A tyrosine flanked by an arginine and two phenylalanines marks the binding site on dienelactone hydrolase from Ferrimonas, the target of this 74-residue minibinder.

Target sequence: MKVLWVTDIWGVHSSQNAEFEQLKSQVEQCERLDPYAGQPFVFDDEQQAYDYFQCRCSAPGYAELLRKWLEKHNEPVILLGFSAGANAIASTLTNHPFPQVVGTILIYGNRLPELQSPLTQPSHLLLCNQDSGVNEWQPQWPAQLQHSSLGHGFMNPRCPNFDQAGAASAWSWVAETIKALA

Starting binder: SKLIAILDPSFSQAEAREADAELKRIYEEEAGGDPDRAREAFREELREEIGDDDFDEEQFELNLNFLMMVLDRL

Here is the predicted structure of the unmutated complex.
């Protein structure tokens, strides 16, 4: 089984290499997709990261990067996305069929309530209650939805809301979910 | 208008947009719309801007990959 980790606006960084190596040890292939062609940019704060994402990638741009990746990779794949990456997965799959996608794990994808069409793949959703509009939203397709009282980005050490214990628990859930989908 | 402004989030948006225009000009005018020639022109320009003192080949190639991605969107 292959896993594609679709990053948040922070991109790739050494601070999450341990989690990436753990995923690689669990599956046959693991890859990261990011908004910046693998550049390990360092941002001063979340606002700088957001502004740079909007300038150099954007939400439509990130969905297009994922679409192009899926068009080049026909093997069965689980898509794991965080924040902007989760939103990119959802927006890509709502518009086009990709039969190689075995399932999705969408973590704090706060734009999921804005989807125009339901997803067709098995979906495992983790939403942060503090995000606007997510508490009252329910997916219009069969999905396993859970909520967290932790803040947006709580699994990324670079995010202001990082919570070590919450991140560890959520990564254990990701590992169990990948086993169930594989 | 240096290409390094595209690669550093601390540069202003105005500086980055000027560098975008330079990237597109090199592609169209110096490389004749050929991506392979454009990549080599970007290599030469970026090498000049960075210099040799702290050169990191892996990071430099990532920089070129990012410039090519930006070009593709322009």
């Amino acid at each position: 089984m292959k896993v594609l980790w679709v990053t948040d606006i922070w991109g790739v960084h050494s601070s999450q290499n341990a989690e990436f190596e753990q995923l690689k040890s669990q599956v046959e292939q693991c890859e990261r997709l990011d908004p910046y062609a693998g550049q390990p940019f360092v941002f001063d704060d979340e606002q700088q990261a957001y502004d740079y994402f909007q300038c150099r990638c954007s939400a439509p741009g990130y969905a297009e990067l994922l679409r192009k990746w899926l068009e080049k990779h026909n093997e069965p794949v689980i898509l794991l996305g965080f924040s902007a990456g989760a939103n990119a997965i959802a927006s890509t799959l709502t518009n086009h069929p990709f039969p190689q996608v075995v399932g999705t794990i969408l973590i704090y994808g706060n734009r999921l309530p804005e989807l125009q069409s339901p997803l067709t793949q098995p979906s495992h959703l983790l939403l942060c209650n503090q995000d606007s509009g997510v508490n009252e939203w329910q997916p219009q397709w069969p999905a396993q939805l859970q909520h967290s009282s932790l803040g947006h980005g709580f699994m990324n050490p670079r995010c202001p809301n990082f919570d070590q214990a919450g991140a560890a628990s959520a990564w254990s859930w990701v590992a169990e979910t990948i086993k169930a989908l594989a | 208008s240096k290409l390094i402004a595209i690669l550093d989030p601390s540069f202003s948006q105005a500086e980055a947009r000027e560098a975008d225009a330079e990237l597109k000009r090199i592609y169209e005018e110096e490389a004749g719309g050929d991506p392979d020639r454009a990549r080599e022109a970007f290599r030469e320009e970026l090498r000049e801007e960075i210099g040799d003192d702290d050169f990191d080949e892996e990071q430099f190639e990532l920089n070129l990959n990012f410039l090519m991605m930006v070009l593709d969107r322009l």

All structures and outcomes are computed, and none has been confirmed by experiment. Each candidate carries one binder mutation and is compared with the template, the best design so far.

## Candidate 1

Proline 9 to alanine alters a loop residue that rests against target Phe41, Phe43, Gln48 and Tyr52, with a backbone hydrogen bond to Gln48. Predicted affinity decreases sharply. Alanine loses that bond and the Phe41 contact, and binder Leu62 and Arg73 also lose hydrogen bonds, suggesting that the proline helps seat the whole binder.

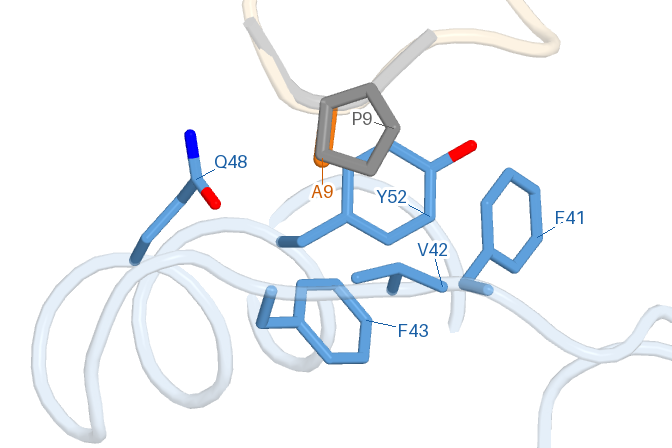
Proline 9 to alanine (old side chain gray, new orange) with target Phe41, Phe43, Gln48 and Tyr52 (blue). These views use one predicted model apiece and draw its polar contacts as dashes; the description keeps to bonds found in a majority of the models.

## Candidate 2

Leucine 7 to alanine shortens a helix 1 residue that grazes target Phe41 and Tyr52. Here the mutation keeps modelled binding steady, and the template stays. Alanine brushes the same pair and target Gln39, so leucine's bulk appears dispensable.

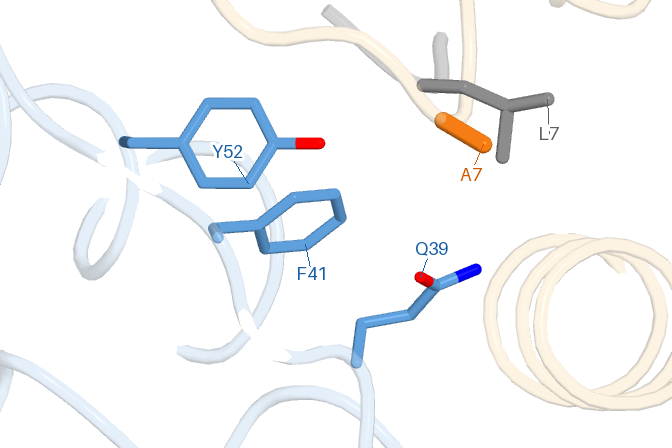
Leucine 7 to alanine with target Gln39, Phe41 and Tyr52.

## Candidate 3

Phenylalanine 66 to serine removes a helix 4 ring lying against target Tyr36, Ala37, Gln39, Phe41, Tyr52 and Arg56. Computed affinity falls far below the template's. The binder can no longer be placed reliably, probably because a small polar residue cannot cover this aromatic surface.

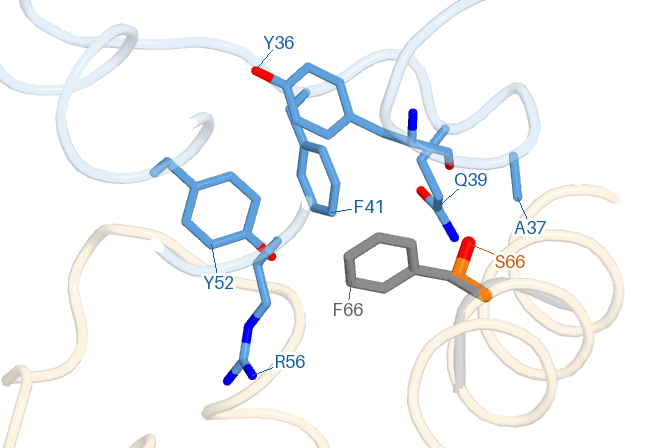
Phenylalanine 66 to serine, overlaid on the template's pose, with target Tyr36, Phe41, Tyr52 and Arg56.

## Candidate 4

Aspartate 20 to tryptophan replaces the helix 2 residue that forms a salt bridge with target Arg56. After this mutation, the binder is predicted to bind much more loosely. No dependable binding arrangement emerges, and lost charge pairing, added bulk or both could be responsible.

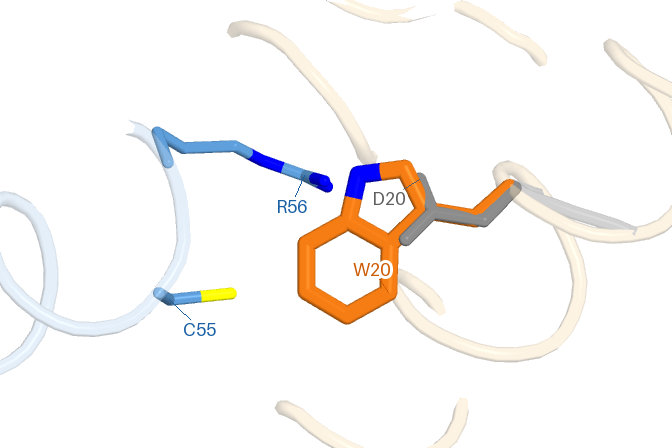
Aspartate 20 to tryptophan, overlaid on the template's pose, with target Cys55 and Arg56.

## Candidate 5

Arginine 73 to phenylalanine changes a helix 4 residue that touches target Gly61 and hydrogen-bonds to its backbone. Predicted affinity increases, and this candidate becomes the template. The ring meets target Cys57, Gly61 and Leu65, a nonpolar patch that seems to favor hydrophobic packing over the hydrogen bond.

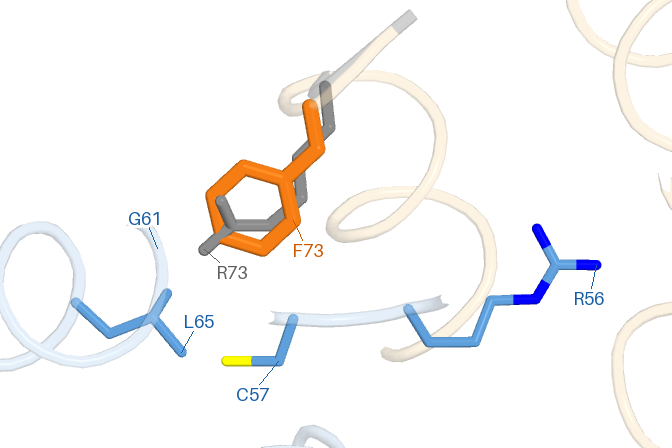
Arginine 73 to phenylalanine with target Cys57, Gly61 and Leu65.

## Candidate 6

Leucine 62 to glutamate puts a charge where helix 4 now leans on target Gly38. Here the mutation greatly lowers modelled binding. Glutamate exchanges that packing for a backbone hydrogen bond to target Gln39, which may not repay the cost of drawing a carboxylate partly out of water.

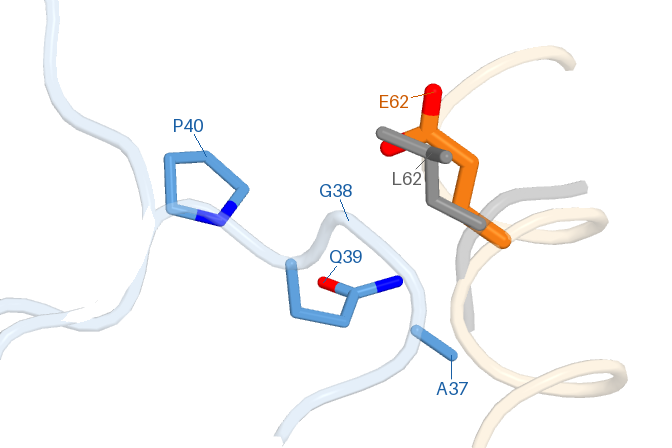
Leucine 62 to glutamate with target Gly38 and Gln39.

## Candidate 7

Isoleucine 50 to leucine affects a helix 3 residue with no persistent target contact. Computed affinity roughly matches that of the template, which is retained. Leucine makes no lasting contact either, consistent with a conservative swap outside the interface.

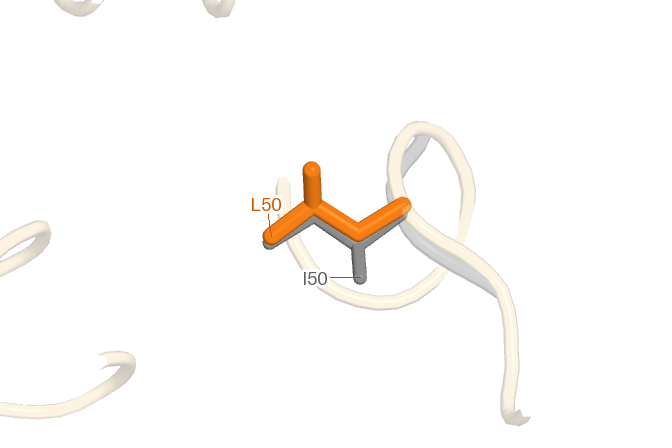
Isoleucine 50 to leucine, with no target residue close enough to draw.

## Candidate 8

Methionine 69 to glutamate changes a helix 4 residue touching target Pro35, Tyr36 and Leu65. Afterward, the binder is expected to bind about as before, and the template stands. Only the Leu65 contact remains, implying that the other two contribute little.

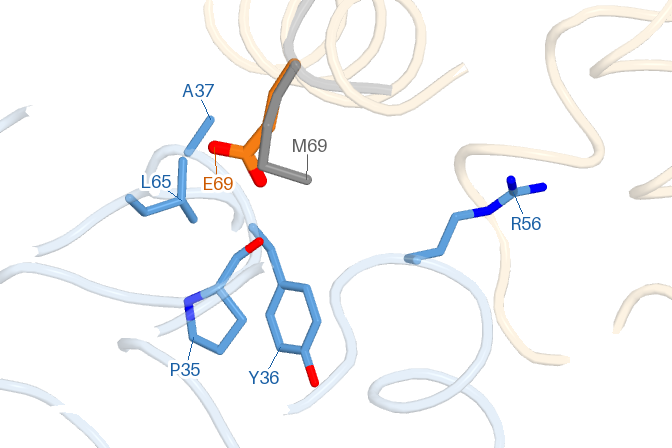
Methionine 69 to glutamate with target Pro35, Tyr36 and Leu65.

## Candidate 9

Proline 9 to asparagine replaces the loop ring set among target Phe41, Phe43, Gln48 and Tyr52. Predicted affinity decreases steeply. Asparagine keeps the three aromatic contacts and hydrogen-bonds to the backbone of target Val42, but apparently cannot substitute for proline's shape and rigidity.

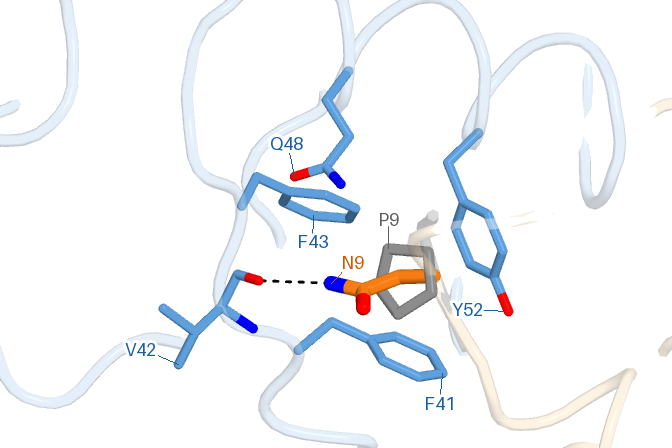
Proline 9 to asparagine with target Phe41, Val42, Phe43 and Tyr52.

## Candidate 10

Asparagine 63 to glutamine lengthens a helix 4 side chain hydrogen-bonded to target Gln39. Here the mutation raises modelled binding and joins Phe73 in the template. Glutamine only skims Gln39, and binder Gln59 also loses its hydrogen bond to that residue. The contacts do not explain the gain.

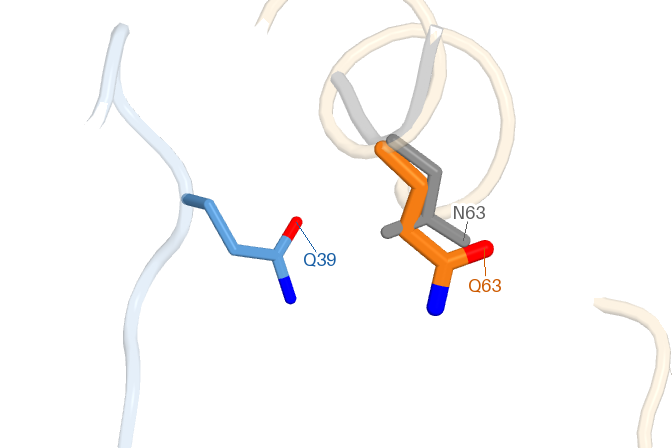
Asparagine 63 to glutamine with target Gln39.

## Candidate 11

Aspartate 53 to glutamate extends a loop residue lacking stable target contacts. Computed affinity is about level with the template's, and the mutation is not kept. Glutamate likewise stays clear of the target and preserves the charge, which probably explains the indifference.

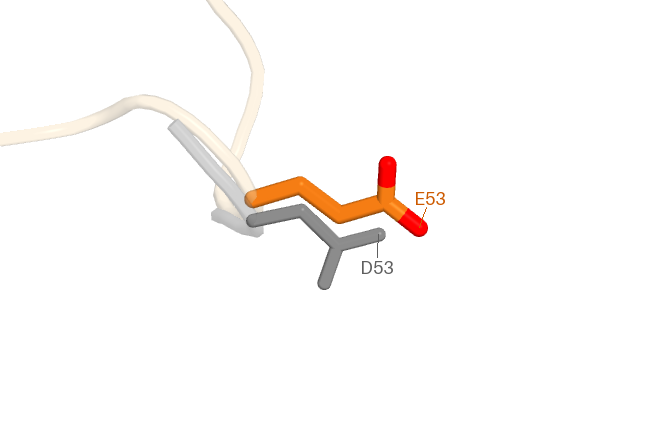
Aspartate 53 to glutamate, with no target residue close enough to draw.

## Candidate 12

Leucine 7 to lysine adds a charge where helix 1 lightly meets target Phe41 and Tyr52. After this mutation, the binder is predicted to bind far more loosely. The contacts are unchanged and offer no explanation. Since alanine is tolerated, charge beside these rings may be the difficulty.

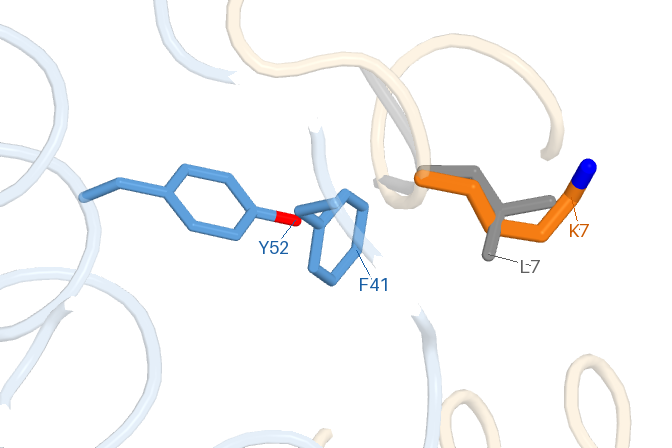
Leucine 7 to lysine with target Phe41 and Tyr52.

## Candidate 13

Proline 9 to tyrosine enlarges the loop residue contacting target Phe41, Phe43, Gln48 and Tyr52. Predicted affinity decreases greatly. Tyrosine keeps all four contacts, touches target Val42 and hydrogen-bonds to its backbone, while binder Ser10 gains a hydrogen bond to target Gln48. Extra contacts seemingly cannot replace proline's compact, constrained ring.

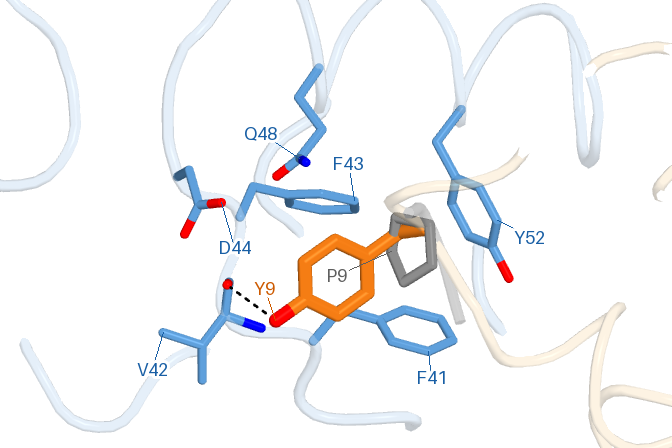
Proline 9 to tyrosine with target Phe41, Val42, Phe43, Gln48 and Tyr52.

## Candidate 14

Phenylalanine 66 to leucine replaces the helix 4 ring now touching target Tyr36, Phe41, Tyr52 and Arg56. Here modelled binding holds steady, and the template keeps phenylalanine. Leucine lies against target Tyr36, Ala37, Gln39 and Phe41. Together with the serine result, this suggests that hydrophobic bulk matters more than aromaticity.

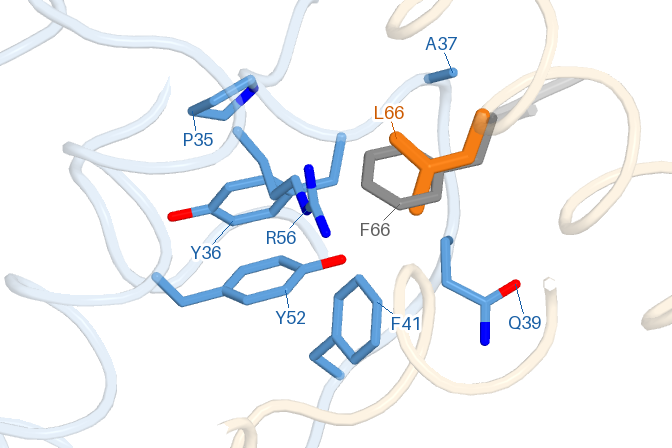
Phenylalanine 66 to leucine with target Tyr36, Ala37, Gln39, Phe41 and Tyr52.

## Candidate 15

Proline 9 to glycine removes the side chain nestled against target Phe41, Phe43, Gln48 and Tyr52. Computed affinity drops far below the template's. Glycine makes only a backbone hydrogen bond to Gln48, although binder Val70 now reaches target Arg56. Lost packing and a more flexible loop are plausible causes.

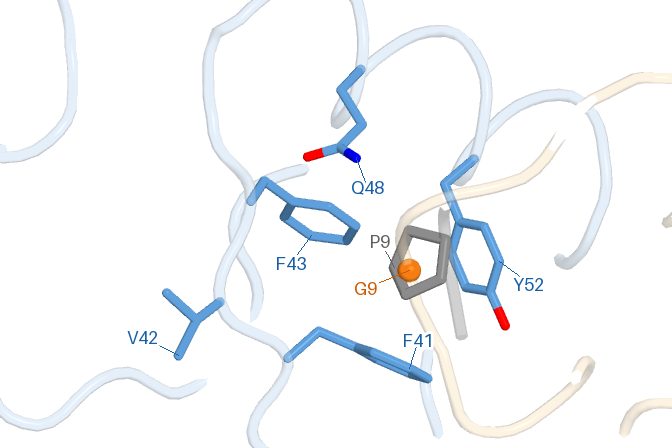
Proline 9 to glycine with target Phe41, Phe43, Gln48 and Tyr52.

## Candidate 16

Proline 9 to asparagine recurs on the template carrying Gln63, where proline still touches target Phe41, Phe43, Gln48 and Tyr52. Afterward, the binder is expected to bind much more weakly. Asparagine retains the aromatic contacts and hydrogen-bonds to both target Gln48 and the Val42 backbone, again suggesting that polar bonds cannot compensate for the ring.

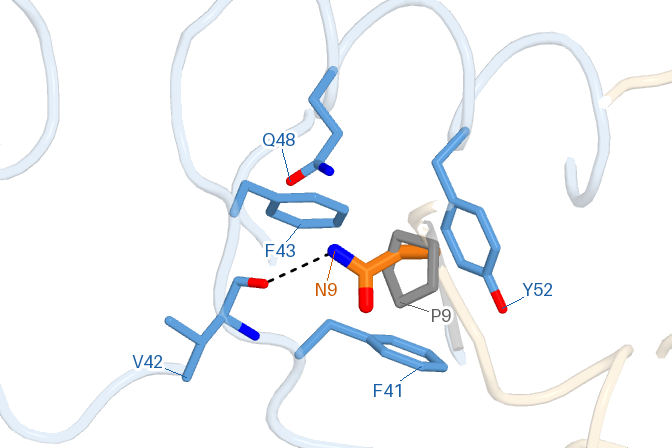
Proline 9 to asparagine with target Phe41, Val42, Phe43, Gln48 and Tyr52.

## Candidate 17

Methionine 69 to phenylalanine places a ring where helix 4 meets target Pro35, Tyr36, Ala37 and Leu65. Predicted affinity decreases sharply. The ring touches only Ala37 and Leu65, binder Asp72 loses its salt bridge to target Lys68, and binder Phe73 leaves target Gly61 and Leu65. Because glutamate is tolerated with fewer contacts, rigid bulk probably dislodges these neighbors.

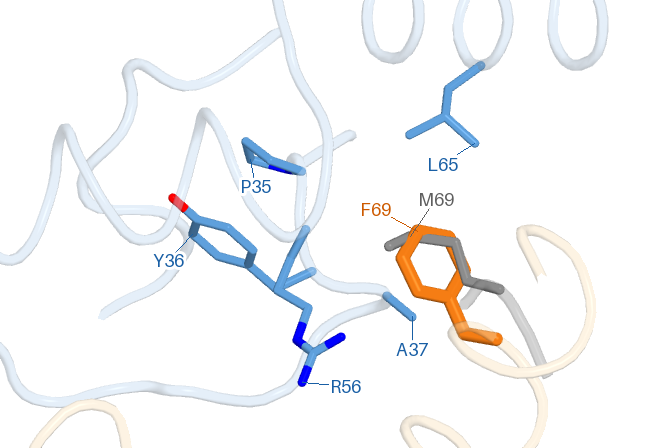
Methionine 69 to phenylalanine with target Pro35, Tyr36, Ala37 and Leu65.

## Final design

The best design is candidate 10, which combines arginine 73 to phenylalanine with asparagine 63 to glutamine. Its interface is modelled with confidence, and its predicted binding far exceeds that of the starting binder.

Final sequence: SKLIAILDPSFSQAEAREADAELKRIYEEEAGGDPDRAREAFREELREEIGDDDFDEEQFELQLNFLMMVLDFL

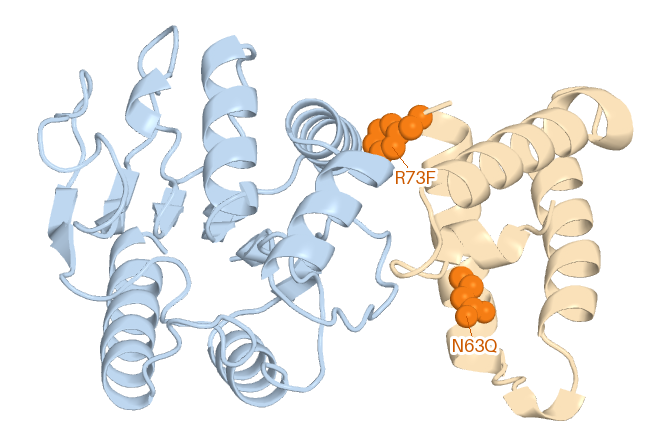
The final complex, with the target pale blue, the binder pale orange and the mutated side chains as orange spheres.

## What the target favors

The predictions favor three nonpolar anchors on the binder. Proline at 9 fits against target Phe41, Phe43 and Tyr52, and no tested replacement comes close. A sizeable hydrophobic residue at 66, phenylalanine or leucine, covers target Tyr36 and Phe41. Phenylalanine at 73 covers target Cys57, Gly61 and Leu65.

Around these anchors, the predictions favor binder Asp20 paired with target Arg56, leucine at 62 and, for unclear reasons, glutamine at 63. Binder Ile6 contacts target Tyr52 and Arg56, and binder Asp72 pairs with target Lys68, although neither position is tested by mutation.

Binder substitutions to avoid include lysine at 7, tryptophan at 20, glutamate at 62, serine at 66 and phenylalanine at 69. On this largely aromatic surface, added hydrogen bonds are a poor guide to predicted binding, and well-fitted nonpolar side chains appear to count for more.